Variants of a minibinder for a molluscan MD-2-related protein

Target, an MD-2-related lipid-recognition domain-containing protein: MIRVCIFLALLSISFADNVKFKDCGSVVGKINSVDVNPCPTEPCQLKKNTNVTISMDFLPNSNSATFKTVVHGIIGGVPVPFPTANGDVNPPVPIQQNQKITYTNAIFVEPAYPKISLVVKWEIQDSTGKDFACFVVPAMIVG

Starting binder, 91 residues: DPDNLYRGRLYVLDEDDDEPRPGGAIAEVNLKTRELTIRRLDPDAPDYEPLAYVILPDPKNPDLAAVFAKLRERKDGKTREVYGFALLTRQ

Modelled complex:
């Protein structure tokens, strides 16, 4: 008695959406990819009263016991600070040179934010303030 | 409390506009109390009343902050809602 399981190898791959980004000064690292979720179309539409998750793979070119996340929104050419949680790295700190890091974080899109286009500048700094990663991406705040 | 006072020029953004304009006003934030006040610089500027806002201290520079607000704009007997923001410096 043999039940033939016809198994379709459905490659159900759950991808975070890779976004186009510009490197803005990753002096002690190299960015491999940036994923933003949700971002079904670019520029990413950041919906008020929701969380937007950021995932990034990068290769450190220095050792660091710590890291610091720094985010700015560039509005009309003016860099506006956006305080964010520090996020998580895997493997965890200390960060080791030449060991690939997966960075994750999230931001909440505040209802007081204007409905505008902006450029998001996202930095991950080593313990000396040098950028492991710096990227810029265009985005739109929507209601 | 002067160590917690931050001020900057108010910029205003109309709902369907993506270019900010000067509000003719100063935004003042106390980071300890989290209070936002807006006072007119230009006597012809509208009155602005904060309806909701978020204050964003700069994580790299304690002398800097930002504020984003939804404002009630009153001018010439007309009332509407606009967005406002300011880059703030510690006093």
């Amino acid at each position: 008695m043999i039940r033939v399981c016809i198994f379709l190898a459905l490659l159900s791959i759950s991808f975070a959406d890779n976004v186009k980004f510009k490197d803005c000064g990753s002096v002690v690292g190299k960015i491999n990819s940036v994923d933003v979720n949700p971002c079904p179309t670019e520029p990413c539409q950041l919906k008020k009263n929701t969380n937007v998750t950021i995932s990034m793979d990068f290769l450190p070119n220095s050792n660091s016991a710590t890291f610091k996340t720094v985010v700015h929104g560039i509005i009309g050419g003016v860099p506006v600070p956006f305080p964010t949680a520090n996020g998580d790295v895997n493997p965890p700190v200390p960060i080791q040179q030449n060991q690939k890091i997966t960075y994750t974080n999230a931001i909440f899109v505040e209802p007081a934010y204007p409905k505008i286009s902006l450029v998001v500048k996202w930095e991950i700094q080593d313990s000396t303030g040098k950028d492991f990663a710096c990227f810029v991406v265009p985005a739109m705040i929507v209601g | 409390d002067p160590d917690n006072l931050y001020r900057g020029r108010l910029y205003v953004l109309d709902e369907d506009d993506d270019e900010p304009r000067p509000g003719g006003a100063i935004a003042e934030v106390n980071l300890k109390t989290r209070e936002l006040t807006i006072r007119r610089l230009d006597p012809d500027a509208p009155d602005y009343e904060p309806l909701a806002y978020v204050i964003l201290p700069d994580p790299k520079n304690p002398d800097l902050a930002a504020v984003f607000a939804k404002l009630r704009e009153r001018k010439d007997g007309k009332t509407r809602e606009v967005y406002g923001f300011a880059l703030l410096t510690r006093q």

The site is largely nonpolar, built around target residues I75 to P83 and E110 to S117, with lysines K48 and K68 also within reach. All structures and binding effects here are computed estimates, untested by experiment. Each variant mutates the binder and is compared with the baseline, the best design so far.

1. Is D58N an improvement on the starting baseline? Prediction: No, a step backward. Binder loop residue D58 rests against target P81, whereas the asparagine variant cannot be placed reliably. The two side chains are similar in size, so the negative charge may matter. D58 stays.

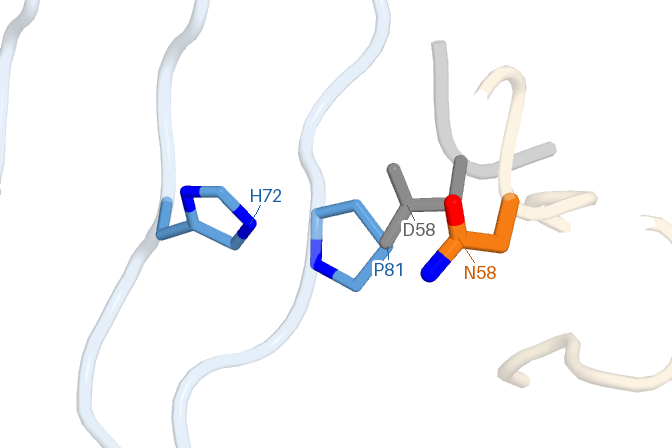
D58N near target H72 and P81, with the old side chain gray, the new one orange and target residues blue. Here and below, any dashes link polar atoms that lie close in one sampled model; the discussion ignores those that don't recur across predictions.

2. Would E15Y bind better or worse than the baseline? Prediction: Worse. Binder loop residue E15 only grazes target K115, and with tyrosine the binder's position becomes uncertain. An acid plausibly suits that lysine better than a bulky neutral ring does, and E15 is kept.

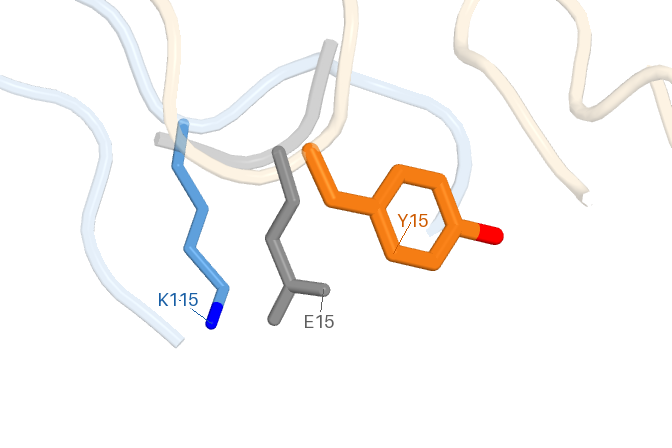
E15Y beside target K115.

3. Is D18N neutral for binding? Prediction: No, it is highly beneficial. Binder loop residue D18 has no consistent partner, while asparagine hydrogen-bonds to the backbone of target S117. An amide can donate a hydrogen bond where a carboxylate cannot, which may help in this design. D18N enters the baseline.

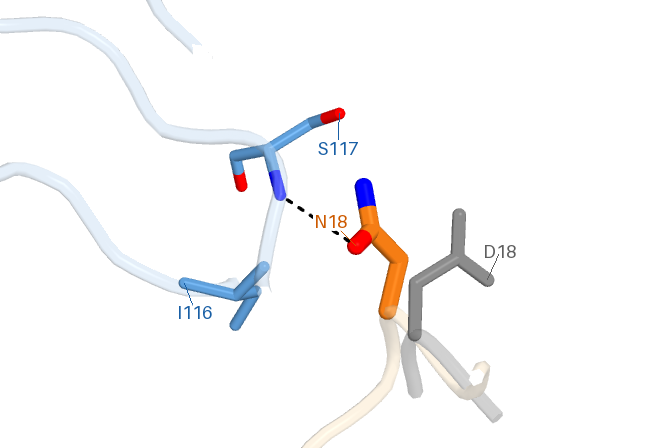
D18N with target I116 and S117.

4. Is the A66L variant a stronger binder? Prediction: No, it is weaker. On binder strand 6, alanine lightly touches target V80 and P81, while leucine presses against V80 and P83. Fuller contact brings no benefit, perhaps because leucine is too bulky for the strand to sit well. A66L is dropped.

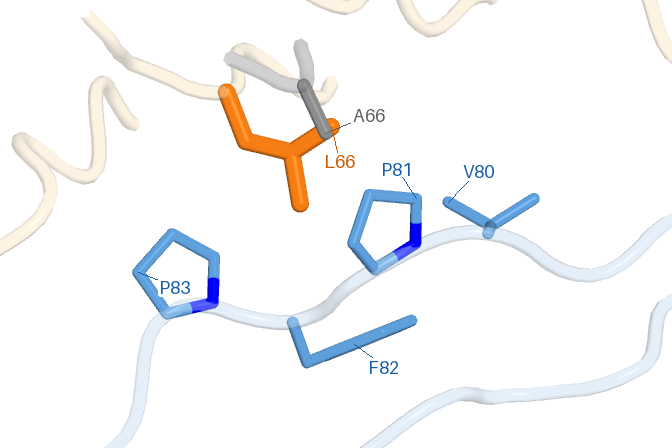
A66L with target V80, P81, F82 and P83.

5. Does D58I improve on the baseline? Prediction: No, it is a large step backward. Binder D58 skims target P81 and P83, and isoleucine leaves no dependable arrangement of the complex. Such light contacts do not explain the loss, though both replacements tried here remove a negative charge. D58 remains.

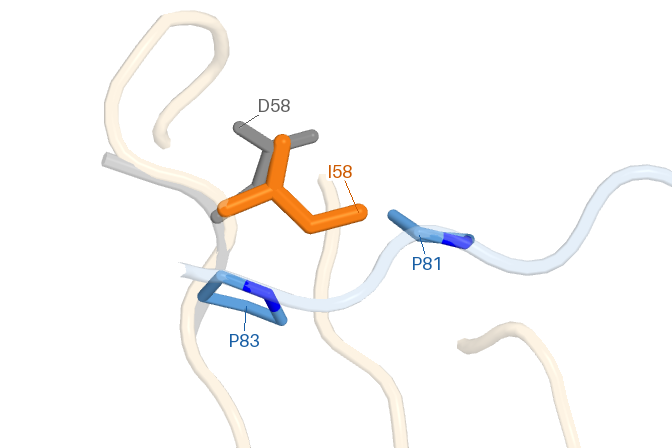
D58I laid onto the baseline's pose, near target P81 and P83.

6. Would L56F + F85Q bind better or worse? Prediction: Much worse. L56, on binder strand 5, lies against target P83 and Y113, while F85, on strand 7, meets target I75 and V80. The double mutant has no trustworthy placement. Crowding at 56 or polarity at 85 could be responsible, but their effects cannot be separated. Neither mutation is kept.

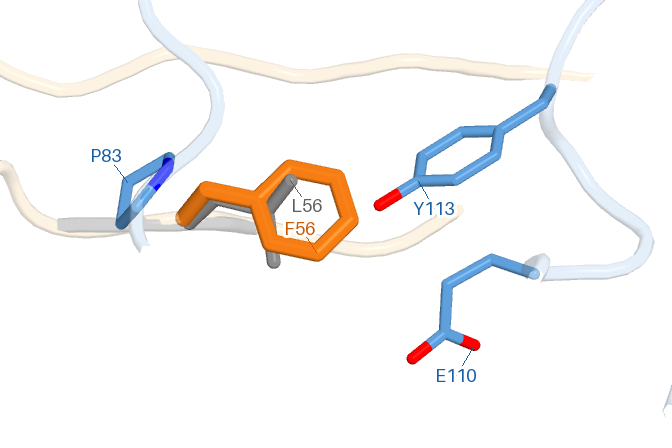
L56F laid onto the baseline's pose, near target P83, E110 and Y113.

7. Is L56E a neutral mutation? Prediction: No, it is highly detrimental. With glutamate replacing the leucine that covers target P83 and Y113, it is unclear how the binder sits. Burying a charge against those rings is probably costly. L56 stays.

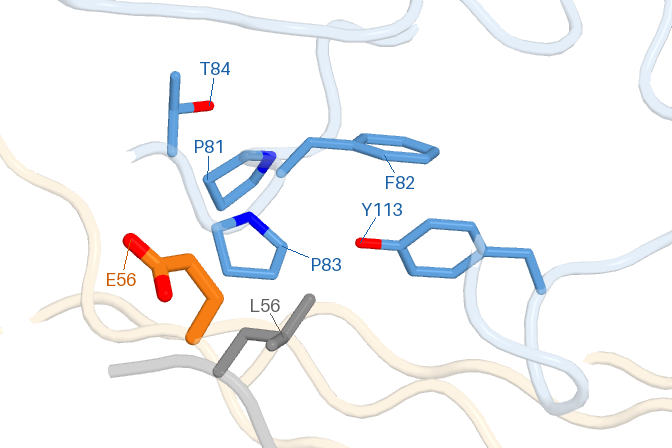
L56E with target P81 through T84 and Y113.

8. Is A52L + K60Q a stronger binder? Prediction: Yes, stronger. On binder strand 5, A52 just reaches target A112, whereas leucine settles against both P111 and A112. Binder loop position 60 contacts target K68 and V70 before and after. Added nonpolar contact could help, as could removing a positive charge beside K68, so neither mutation earns sole credit. Both are carried forward.

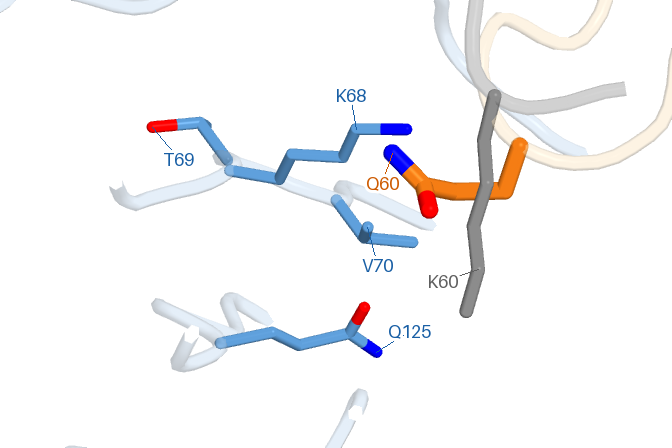
K60Q with target K68, T69, V70 and Q125.

9. Is Y83R an improvement on this baseline? Prediction: No, a large step backward. Y83, on binder strand 7, hydrogen-bonds to target K48 and lies against Y113 and P114. Arginine keeps P114 and bonds to the target's K115 backbone, but loses K48 and Y113. New contacts elsewhere, including with target V78, do not compensate. Tyrosine's ring and hydroxyl appear better matched to this spot, and Y83 stays.

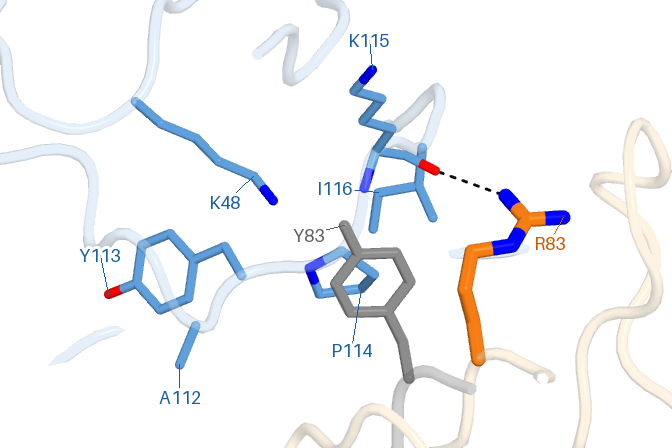
Y83R with target K48 and A112 through I116.

10. Would P57W bind better or worse? Prediction: Neither, about the same. On binder strand 5, proline and tryptophan alike only brush target P83, so the large ring adds little. Other shifts may offset each other: binder Q60 gains a hydrogen bond to target K68, for example, while binder L56 loses target Y113. The baseline keeps P57.

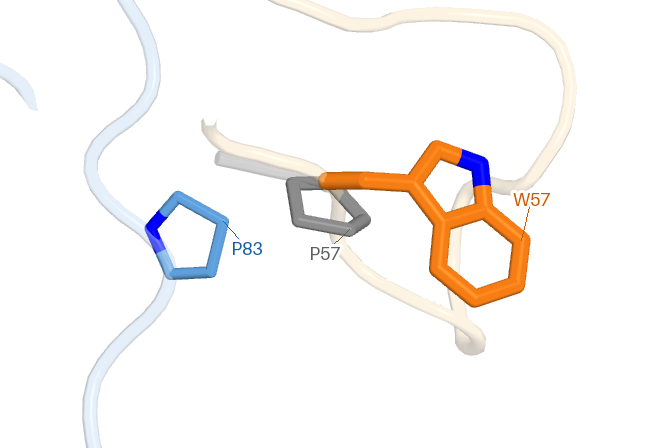
P57W beside target P83.

11. Is N18D neutral for binding? Prediction: Yes, roughly neutral. Binder N18 contacts target I116 and S117 and bonds to the S117 backbone. Aspartate gives these up, but its own backbone bonds to that of target G76. This alternative may explain why reversing variant 3 costs so little in the present baseline. N18 is retained.

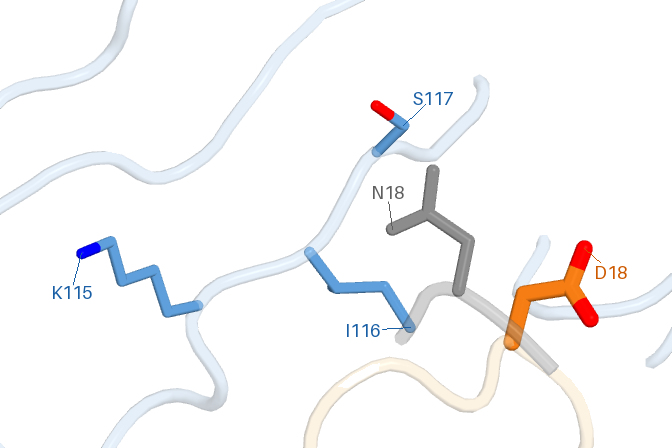
N18D with target K115, I116 and S117.

12. Is the Y83V variant a stronger binder? Prediction: No, it is far weaker. Valine still touches target P114 but loses the Y113 contact and the K48 hydrogen bond. Arginine loses the same partners, which suggests that they account for much of tyrosine's value. Y83 remains.

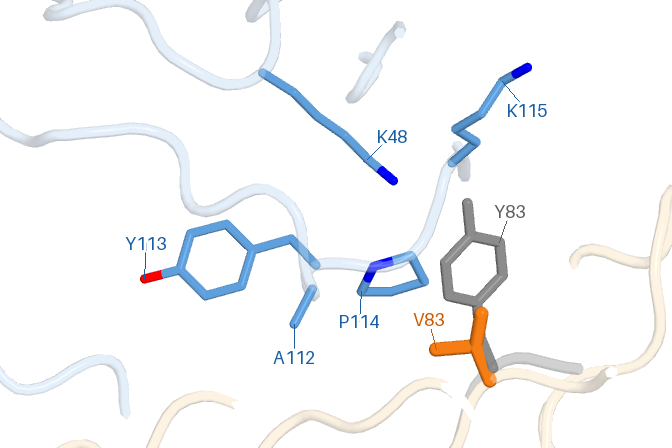
Y83V with target K48 and A112 through K115.

13. Does P20G improve on the baseline? Prediction: No, it is a step backward. Binder loop residue P20 sits against target G76, while glycine holds no lasting contact, and binder L87 shifts from target P81 to V80. Glycine may also loosen a loop that proline stiffens. P20 is kept.

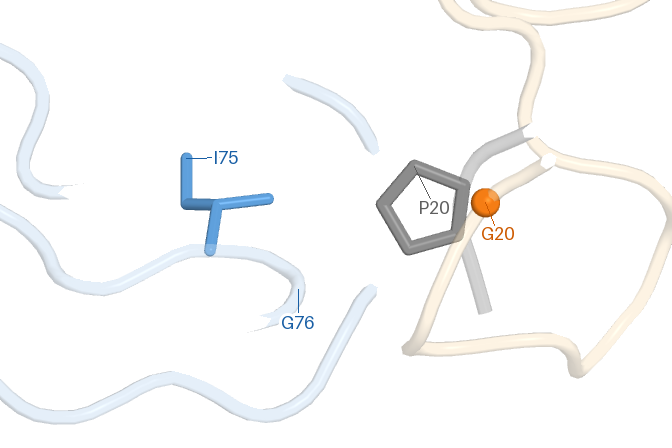
P20G near target I75 and G76.

14. Would L52V bind better or worse? Prediction: Neither, about the same. Binder L52 leans on target P111 and A112, while the shorter valine only grazes A112. Leucine's extra reach therefore seems dispensable, a reason for caution in crediting it for variant 8. L52 stays.

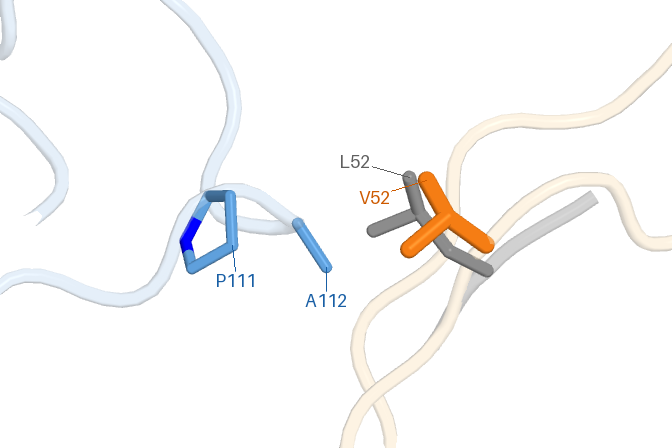
L52V with target P111 and A112.

15. Is F68N a neutral mutation? Prediction: No, it is highly detrimental. F68, on binder strand 6, bridges both target segments, touching I75, V80 and F82 on one side and A112, Y113 and P114 on the other. Asparagine retains only Y113. A small polar amide is probably a poor match for this hydrophobic patch, and F68 is kept.

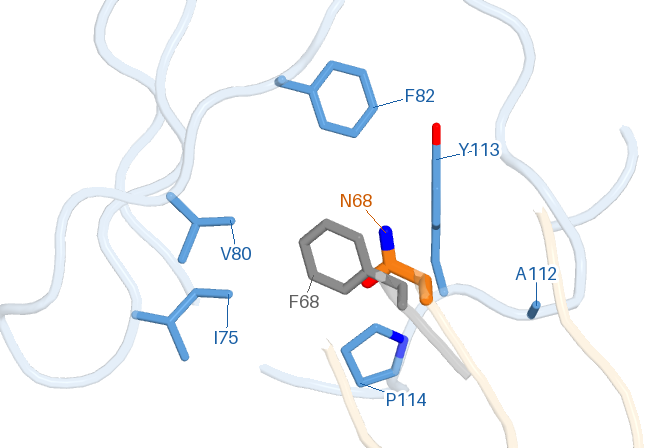
F68N among target I75, V80, F82, A112, Y113 and P114.

16. Is the F68L variant a stronger binder? Prediction: No, it binds about as well. Of phenylalanine's target partners, leucine keeps only F82 and Y113. Binder residues 54, 56 and 60 also lose contacts, but binder E15 gains a salt bridge to target K115, and binder D16 a backbone hydrogen bond to it. Those gains, with a side chain that remains hydrophobic, may make up the difference. F68 stays.

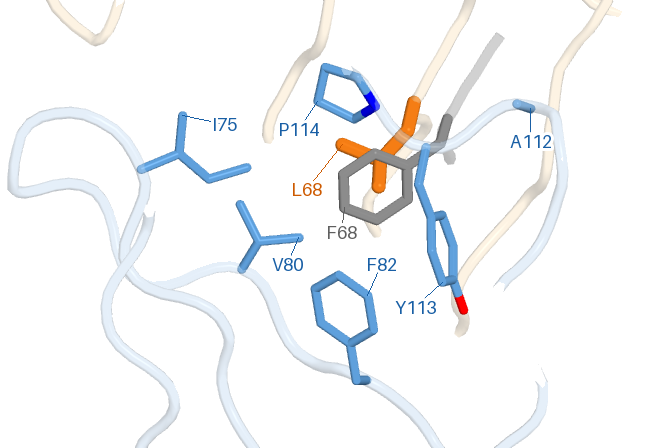
F68L among target I75, V80, F82, A112, Y113 and P114.

17. Is A66T an improvement on the baseline? Prediction: Yes, a large one. Binder A66 rests on target P81, whereas threonine hydrogen-bonds to the P81 backbone and lies against P83. Binder E15 and D16 also engage target K115, as they do with F68L. Given leucine's result on an earlier baseline, a compact side chain with a hydroxyl seems to suit this position better than nonpolar bulk. A66T is carried forward.

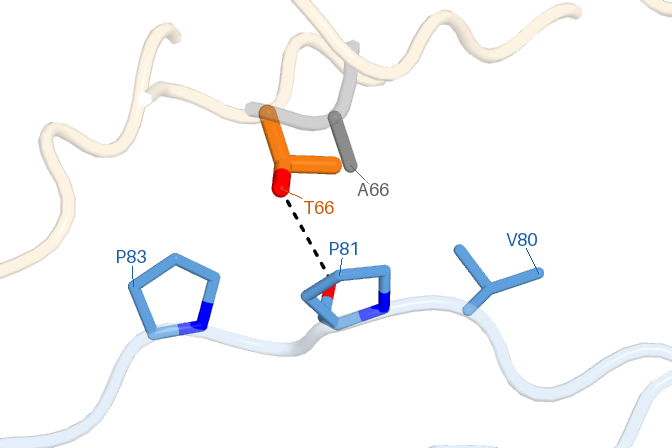
A66T with target V80, P81 and P83.

The best design overall carries D18N + A52L + K60Q + A66T and is predicted to bind far better than the start, with a confidently modeled interface.

Final binder: DPDNLYRGRLYVLDEDDNEPRPGGAIAEVNLKTRELTIRRLDPDAPDYEPLLYVILPDPQNPDLATVFAKLRERKDGKTREVYGFALLTRQ

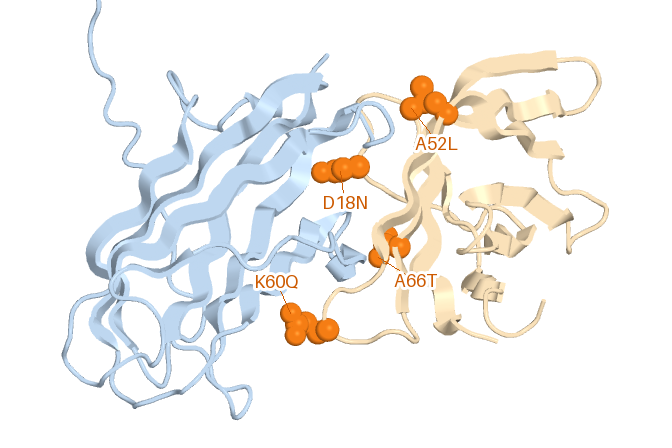
The final complex, with the target pale blue, the binder pale orange and side chains that differ from the start as orange spheres.

For this target, the predictions favor a hydrophobic strand face with a few well-placed polar groups. Binder position 68 needs a sizable nonpolar side chain, phenylalanine or leucine, against target F82 and Y113. Tyrosine suits position 83, where it covers target Y113 and P114 and bonds to K48. Leucine at 56 and threonine at 66 meet target P83, with the threonine also bonding to the target backbone.

Around that core, the predictions favor acids at binder positions 15 and 58, proline at 20, and leucine or valine at 52 together with glutamine at 60. Asparagine at 18 helps in one setting and matters little in another. They argue against a charge at 56, a small polar residue at 68, leucine's bulk at 66, glycine at 20, and trading tyrosine at 83 for arginine or valine.